# A minibinder against the beta-like region of a Methanospirillum hungatei DNA polymerase

## The target surface

The binder covers a patch of helix and neighboring strand on the beta-like region of a DNA polymerase from Methanospirillum hungatei. Hydrophobic side chains fill much of the patch, with charged groups and exposed backbone nearby. All structures and outcomes here are computed predictions, and none comes from an experiment.

Target sequence: MYVKNIQEIPLNNSRIKDAIERYLTLIRKKYEDRIEEFILYGSVARSENNEKSDVNLLTIGTDDSCEVEFDIIGLSFDVFMETGIDISPKYRSRKQFDEYCSFSFLQNVIHDGVRIA

Starting binder, 72 residues: MKYEAEFLTDYKLRLIVEGKEFIFELQPDNTVEMFFKGKLVEATKMNLKRSRRYIIYSAIKENPEKILKILQ

Predicted starting complex, target first:
């Protein structure tokens, strides 16, 4: 599934949508065009989540460094402190994503995920 | 809620929430210890294979209730 706007995701829980939107805004503000896309995956993306489910988000960007992942972890914590929604971030560079996309984890992410431009 | 977070080392986080200071330390066995006013007030055993910073943040997110009670 592919969406241009996080609010188009077929989720009944508006608090989760708002938290994801806040998180994407923070990341894009810091990294701008170095972020290519996001993939929502896991139970929330399958609409199988409960109140305790975390929100799994993969960020794909152009940077190969671990510094982006450290920043993303901090930004997800900012969102948690603001909203109470637990976003579990992962980061892959485009190169890493393309290289490993045939492996089981990324195949599951692609299969179940909602891709957000 | 106003907060400030500063990693003093890769295994030690200073978190200030509503003017109250907490120290989180990650131990070699992946236990995250929370200190308030110099006293150990909670310890959370983590079973994650992620960065040290991720593990510390995850321990806070999994069980914020001790912090919330201290803030009351």
């Amino acid at each position: 599934m592919y969406v241009k706007n996080i609010q188009e995701i077929p989720l009944n829980n508006s608090r989760i949508k708002d938290a994801i939107e806040r998180y994407l805004t923070l990341i894009r503000k810091k990294y701008e065009d170095r972020i290519e896309e996001f993939i929502l995956y896991g139970s929330v993306a399958r609409s199988e989540n409960n109140e305790k489910s975390d929100v799994n988000l993969l960020t794909i960007g152009t940077d190969d460094s671990c510094e982006v992942e450290f920043d993303i972890i901090g930004l997800s914590f900012d969102v948690f402190m603001e909203t109470g929604i637990d976003i579990s971030p992962k980061y892959r560079s485009r190169k890493q994503f393309d290289e490993y996309c045939s492996f089981s984890f990324l195949q599951n992410v692609i299969h179940d995920g909602v891709r957000i431009a | 809620m106003k907060y400030e977070a500063e990693f003093l080392t890769d295994y030690k986080l200073r978190l200030i929430v509503e003017g109250k200071e907490f120290i989180f330390e990650l131990q070699p066995d992946n236990t995250v210890e929370m200190f308030f006013k110099g006293k150990l007030v909670e310890a959370t055993k983590m079973n994650l294979k992620r960065s040290r910073r991720y593990i510390i943040y995850s321990a806070i997110k999994e069980n914020p209730e001790k912090i919330l009670k201290i803030l009351q």

The binder's first helix lays Tyr54 against target Ile73 and Pro89, Tyr57 and Ile60 against target Phe77, and Pro64 against target Phe80. Binder Arg50 and Lys61 form salt bridges with target Glu69 and Asp86, respectively. Each mutant is compared with its parent, the best design up to that point.

## Around target Phe77

Changing binder leucine 15 to phenylalanine and tyrosine 57 to leucine leaves predicted binding about the same, and the parent stays. Both new side chains, one on the second strand and one on the helix, still touch target Phe77. Leu57 gives up target Ile73 and Gly74, while binder Arg50 gains a hydrogen bond to target Ser88, so losses and gains may offset each other.

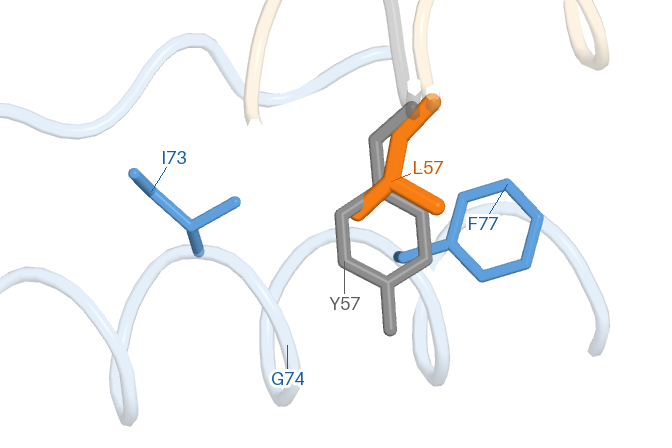
Tyrosine 57 to leucine, with the old side chain in gray, the new one in orange and target Ile73, Gly74 and Phe77 in blue. Only one of the repeated predictions is pictured each time, with dashes for its possible hydrogen bonds; only those that persist from model to model count as bonds in the text.

The mutant with tyrosine 3 to leucine and leucine 15 to glycine scores far below the parent. Binder Tyr3, in the N-terminal loop, normally rests against target Phe77, Asp78 and Met81 and hydrogen-bonds to Asp78. The mutant cannot be placed reliably, perhaps because both changes strip away cover from Phe77.

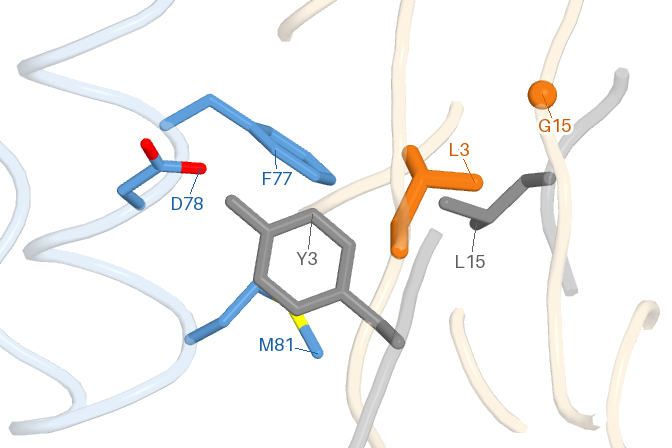
Tyrosine 3 to leucine and leucine 15 to glycine, beside target Phe77, Asp78 and Met81.

With methionine 1 to lysine and tyrosine 57 to serine, predicted binding is much weaker. The parent's Met1 touches target Met81, and its Tyr57 spans target Ile73, Gly74 and Phe77. No dependable complex emerges; a charged side chain and a small polar one probably suit this nonpolar surface poorly.

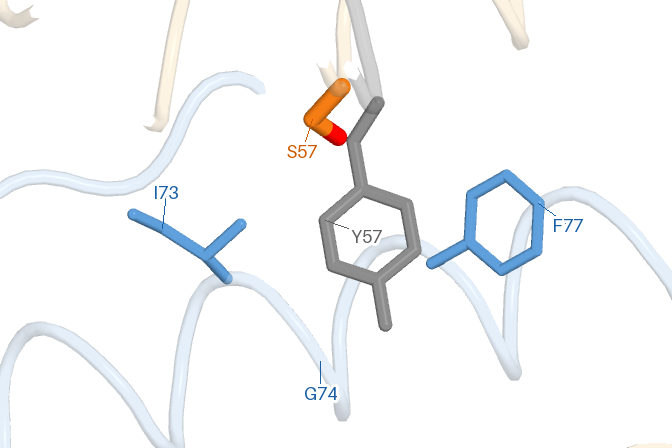
Tyrosine 57 to serine, facing target Ile73, Gly74 and Phe77.

Pairing tyrosine 3 to phenylalanine with lysine 61 to arginine is computed to be highly unfavorable, and the binder's position becomes uncertain. Phenylalanine lacks the hydroxyl for bonding to target Asp78. Arginine keeps the charge, but its broader tip may not fit where lysine meets target Phe77, Phe80 and Asp86. Either conservative change could be responsible.

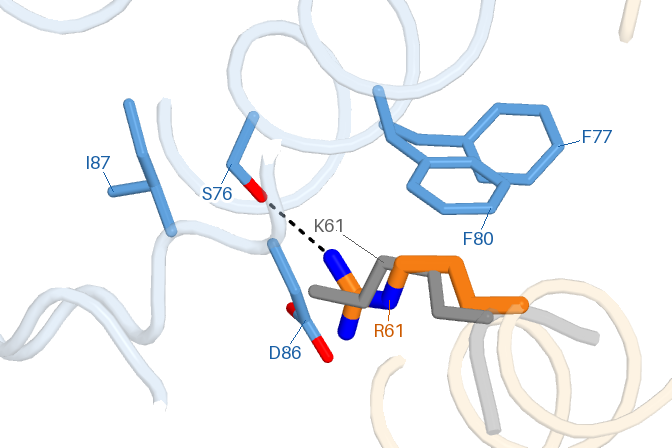
Lysine 61 to arginine, among target Phe77, Phe80, Asp86 and Ile87.

Tyrosine 3 to tryptophan with lysine 61 to methionine also scores far below the parent. Methionine cannot form the salt bridge to target Asp86, and tryptophan puts a larger ring without a hydroxyl beside target Asp78. With no trustworthy model of the complex, both explanations remain tentative.

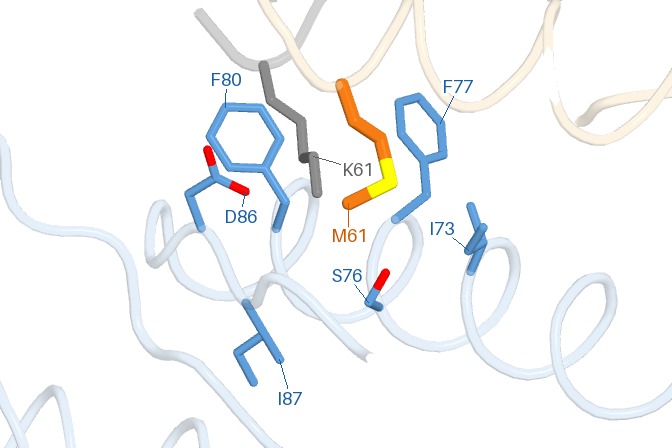
Lysine 61 to methionine, near target Phe77, Phe80 and Asp86.

## The binder's strands and helix face

Phenylalanine 36 to tyrosine scores level with the parent and is not kept. This position on the binder's fourth strand makes no lasting target contact with either ring. Contacts from binder Val17 to target Met81 and from binder Tyr54 to target Pro89 lapse without evident cost.

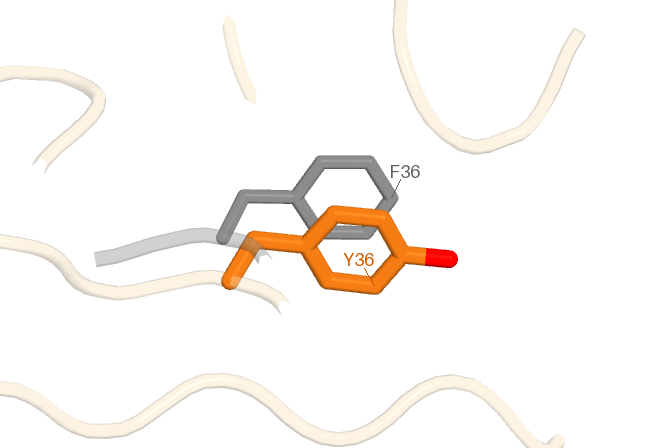
Phenylalanine 36 to tyrosine, with no target residue close enough to draw.

Predicted binding is weaker after changing leucine 15 to isoleucine and tyrosine 54 to glutamate. Ile15 still meets target Phe77, and Glu54 holds target Ile73 but loses Pro89. The salt bridge from binder Arg50 to target Glu69 disappears, possibly disturbed by the new negative charge, and binder Met1 and Val17 leave target Met81.

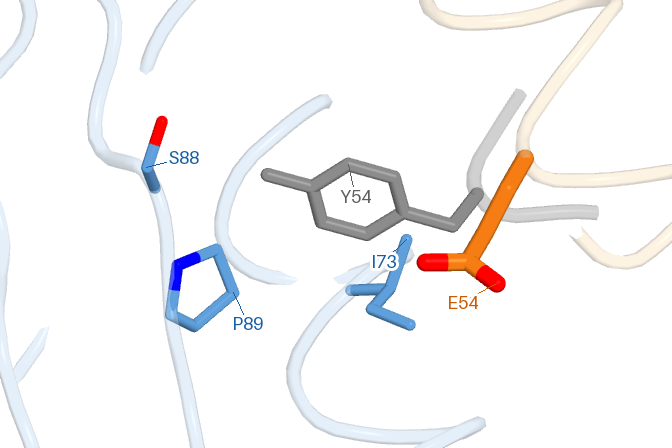
Tyrosine 54 to glutamate, beside target Ile73, Ser88 and Pro89.

Together, tyrosine 3 to threonine and tyrosine 54 to histidine are computed to be strongly unfavorable. Smaller polar side chains replace the rings that lie on target Phe77 and Met81 in one place and Ile73 and Pro89 in another. Reduced packing may be why the prediction settles on no clear arrangement.

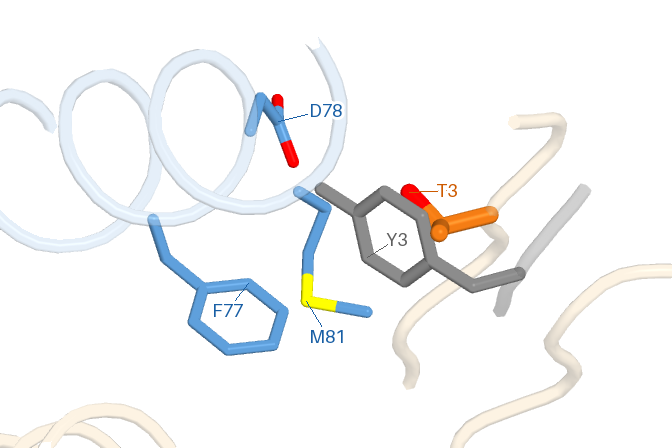
Tyrosine 3 to threonine, next to target Phe77, Asp78 and Met81.

A mutant carrying arginine 50 to lysine and tyrosine 54 to phenylalanine scores below the parent. In the loop before the helix, Lys50 loses both the salt bridge to target Glu69 and a hydrogen bond to the backbone of target Pro89, yet remains near the like charge of target Lys90. Phe54 retains target Ile73 but not Pro89, so either change may contribute.

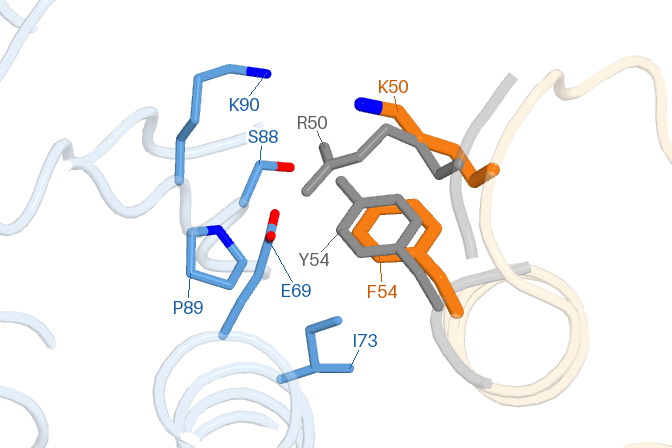
Arginine 50 to lysine and tyrosine 54 to phenylalanine, with target Glu69, Ile73, Pro89 and Lys90.

Tyrosine 57 to tryptophan plus lysine 61 to proline makes predicted binding far weaker and leaves the docking unresolved. Proline removes the charge that pairs with target Asp86 and tends to disrupt helices. Tryptophan may also crowd the target helix around Gly74.

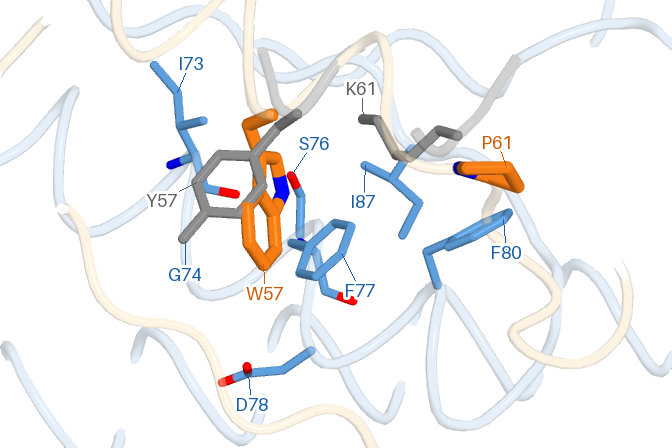
Tyrosine 57 to tryptophan and lysine 61 to proline, laid onto the parent's pose near target Ile73, Gly74, Phe77 and Phe80.

## Along the target helix, from Glu69 to Met81

The combination of arginine 53 to valine and glutamate 62 to arginine scores above the parent and replaces it. Neither original helix residue contacts the target steadily. Val53 only grazes target Ile73, and Arg62 finds no steady partner on the target, so the contacts do little to explain the gain.

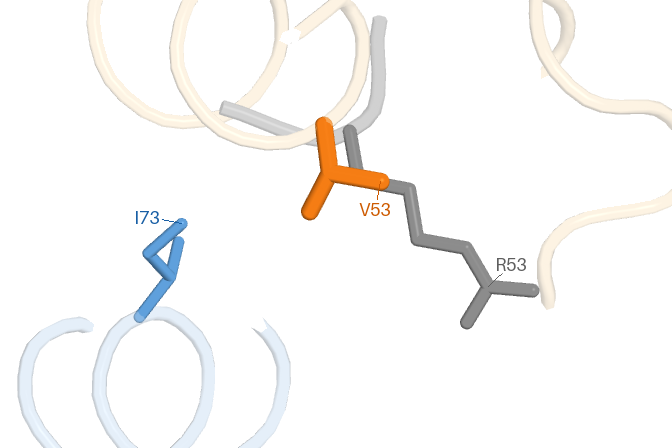
Arginine 53 to valine, beside target Ile73.

Changing methionine 46 to asparagine and arginine 50 to isoleucine is computed to be very unfavorable, with no reliable placement of the binder. Of these loop residues, only Arg50 engages the target in the parent. Isoleucine cannot reproduce its polar bonds to target Glu69 and Pro89, although an indirect effect of Asn46 is also possible.

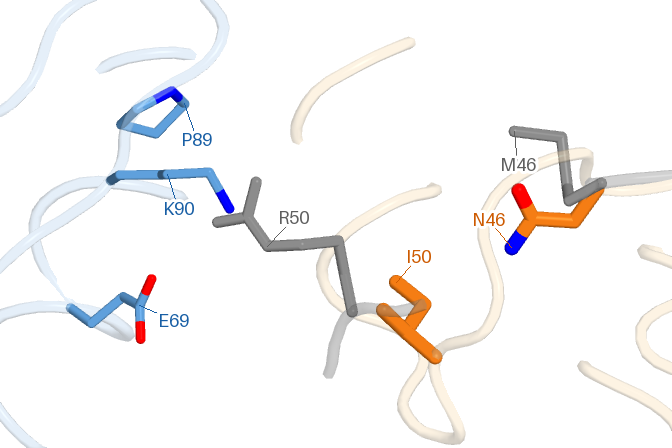
Methionine 46 to asparagine and arginine 50 to isoleucine, laid onto the parent's pose near target Glu69, Pro89 and Lys90.

With phenylalanine 36 to tyrosine and proline 64 to leucine, predicted binding is stronger, and both changes carry forward. Leu64 keeps target Phe80 and also reaches Met81. Binder Val53 settles against target Phe70 and Ile73, although binder Leu15 leaves target Phe77 and binder Lys61 loses a hydrogen bond to the backbone of target Ile87. Tyr36 remains outside the interface and was neutral alone, making leucine's longer nonpolar reach the likelier cause.

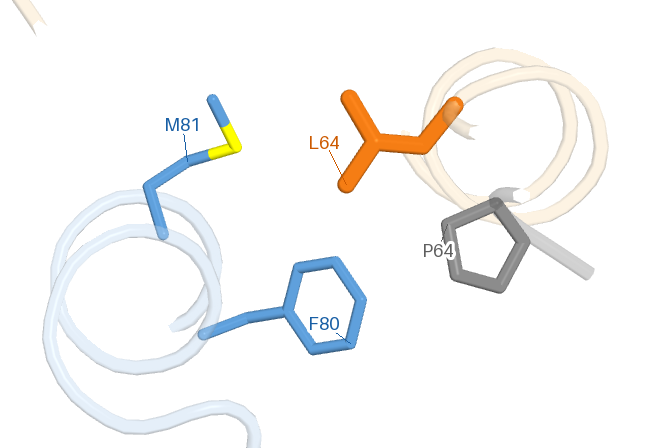
Proline 64 to leucine, against target Phe80 and Met81.

Valine 53 to tyrosine with tyrosine 57 to phenylalanine scores far below this new parent. Tyr53 retains target Phe70 and Ile73, while Phe57 keeps target Ile73 and Phe77 but loses Gly74. Binder Arg50 even recovers its salt bridge to target Glu69, which the parent now lacks. These modest shifts do not account for so large a drop.

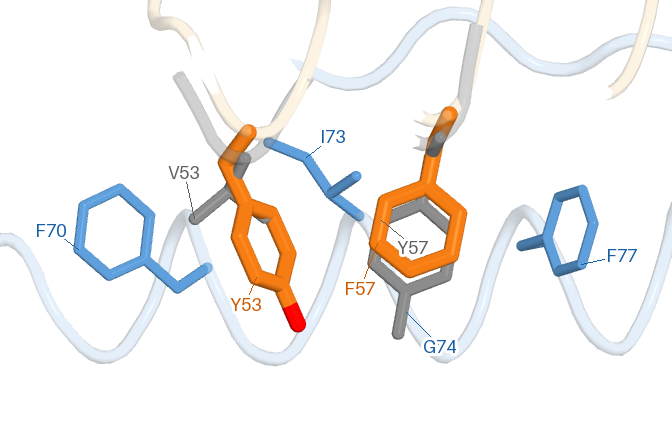
Valine 53 to tyrosine and tyrosine 57 to phenylalanine, along target Phe70, Ile73, Gly74 and Phe77.

## The binder's loops and the surface near target Pro89

On its own, binder leucine 71 to glutamate is computed to be favorable, and this mutant becomes the parent. Neither side chain in this C-terminal loop touches the target consistently, so the contacts offer no explanation. Glutamate may simply suit an exposed position better.

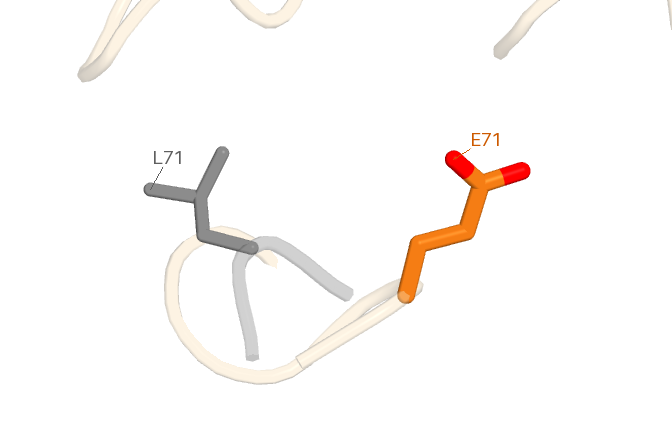
Leucine 71 to glutamate, with the old binder laid onto the new pose and no target residue close enough to draw.

Arginine 50 to lysine, now tested alone, gives weaker predicted binding. The hydrogen bond to the backbone of target Pro89 goes, while the positive charge stays near target Lys90. Arginine's reach and hydrogen-bonding guanidinium group therefore seem to matter beyond its charge.

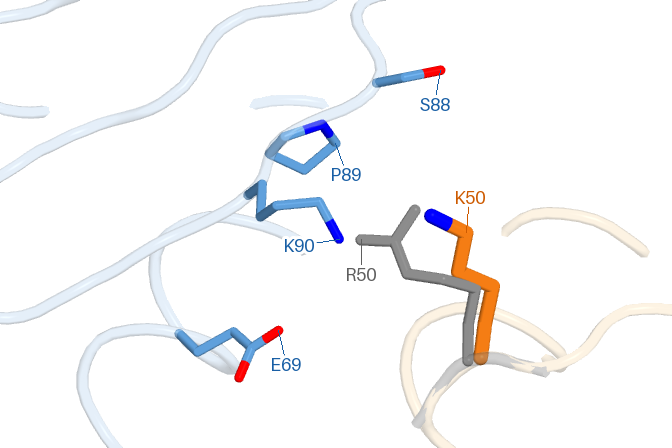
Arginine 50 to lysine, near target Glu69, Ser88, Pro89 and Lys90.

The mutant combining tyrosine 3 to methionine and tyrosine 54 to arginine scores far below the parent and has no well-defined bound position. In this parent, Tyr54 hydrogen-bonds to target Ser88, and Tyr3 to target Asp78. Each change removes a ring that both packs and bonds, a plausible source of the loss.

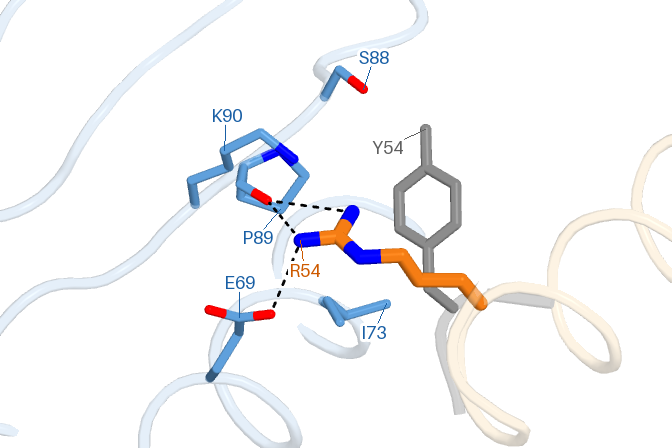
Tyrosine 54 to arginine, with target Ile73, Ser88, Pro89 and Lys90.

Predicted binding is much weaker with tyrosine 54 to glutamine and isoleucine 60 to leucine. Leu60 still meets target Phe77. Gln54 keeps target Ile73 but loses Pro89 and Ser88, and binder Arg50 also releases the Pro89 backbone. This suggests a looser hold on the target strand, though a role for Leu60 cannot be excluded.

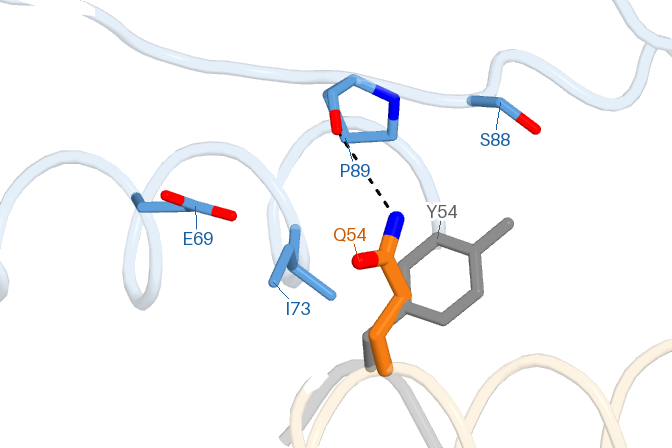
Tyrosine 54 to glutamine, beside target Ile73, Ser88 and Pro89.

Serine 51 to aspartate is computed to be roughly neutral, so the parent stays. The binder's loop serine only brushes target Phe70 and Ile73, whereas aspartate rests on Phe70, and binder Arg50 regains its salt bridge to target Glu69. Repulsion between the aspartate and Glu69 may cancel these gains.

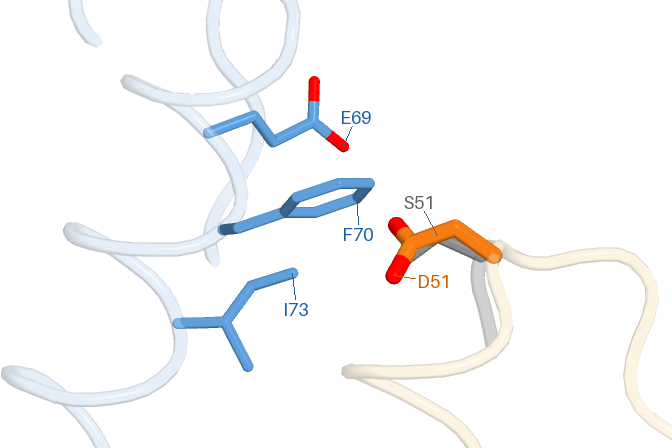
Serine 51 to aspartate, near target Glu69, Phe70 and Ile73.

## The whole interface

The best design carries phenylalanine 36 to tyrosine, arginine 53 to valine, glutamate 62 to arginine, proline 64 to leucine and leucine 71 to glutamate. It scores far above the starting binder, and its interface is predicted with confidence.

Final binder: MKYEAEFLTDYKLRLIVEGKEFIFELQPDNTVEMFYKGKLVEATKMNLKRSRVYIIYSAIKRNLEKILKIEQ

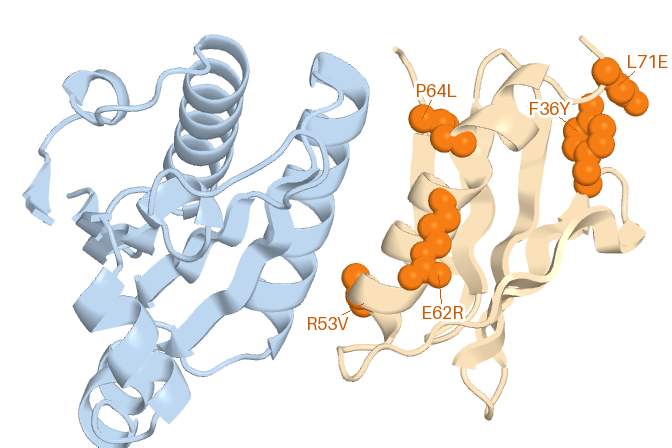
The final complex, with the target in pale blue, the binder in pale orange and side chains that differ from the start as orange spheres.

The predictions favor nonpolar cover along the target helix: binder Val53 on target Phe70 and Ile73, binder Tyr57 and Ile60 around target Phe77, and binder Leu64 on target Phe80 and Met81, with binder Met1 also meeting Met81. Around this patch they favor side chains that make specific polar bonds. These are binder Tyr3 to target Asp78, binder Tyr54 to target Ser88, binder Lys61 to target Asp86, and binder Arg50 to the backbone of target Pro89. Away from the interface, they prefer glutamate to leucine at binder position 71.

The predictions argue against replacing binder Arg50, even with lysine. Every mutant that alters binder Tyr3, Tyr54 or Lys61 also scores lower, although none of these positions is tested alone. Binder position 57 tolerates leucine in one pairing, while mutants with serine, tryptophan or phenylalanine there score far lower, each with a second change that may share the blame. Against this surface, chemical similarity alone is a poor guide to whether a change preserves predicted binding.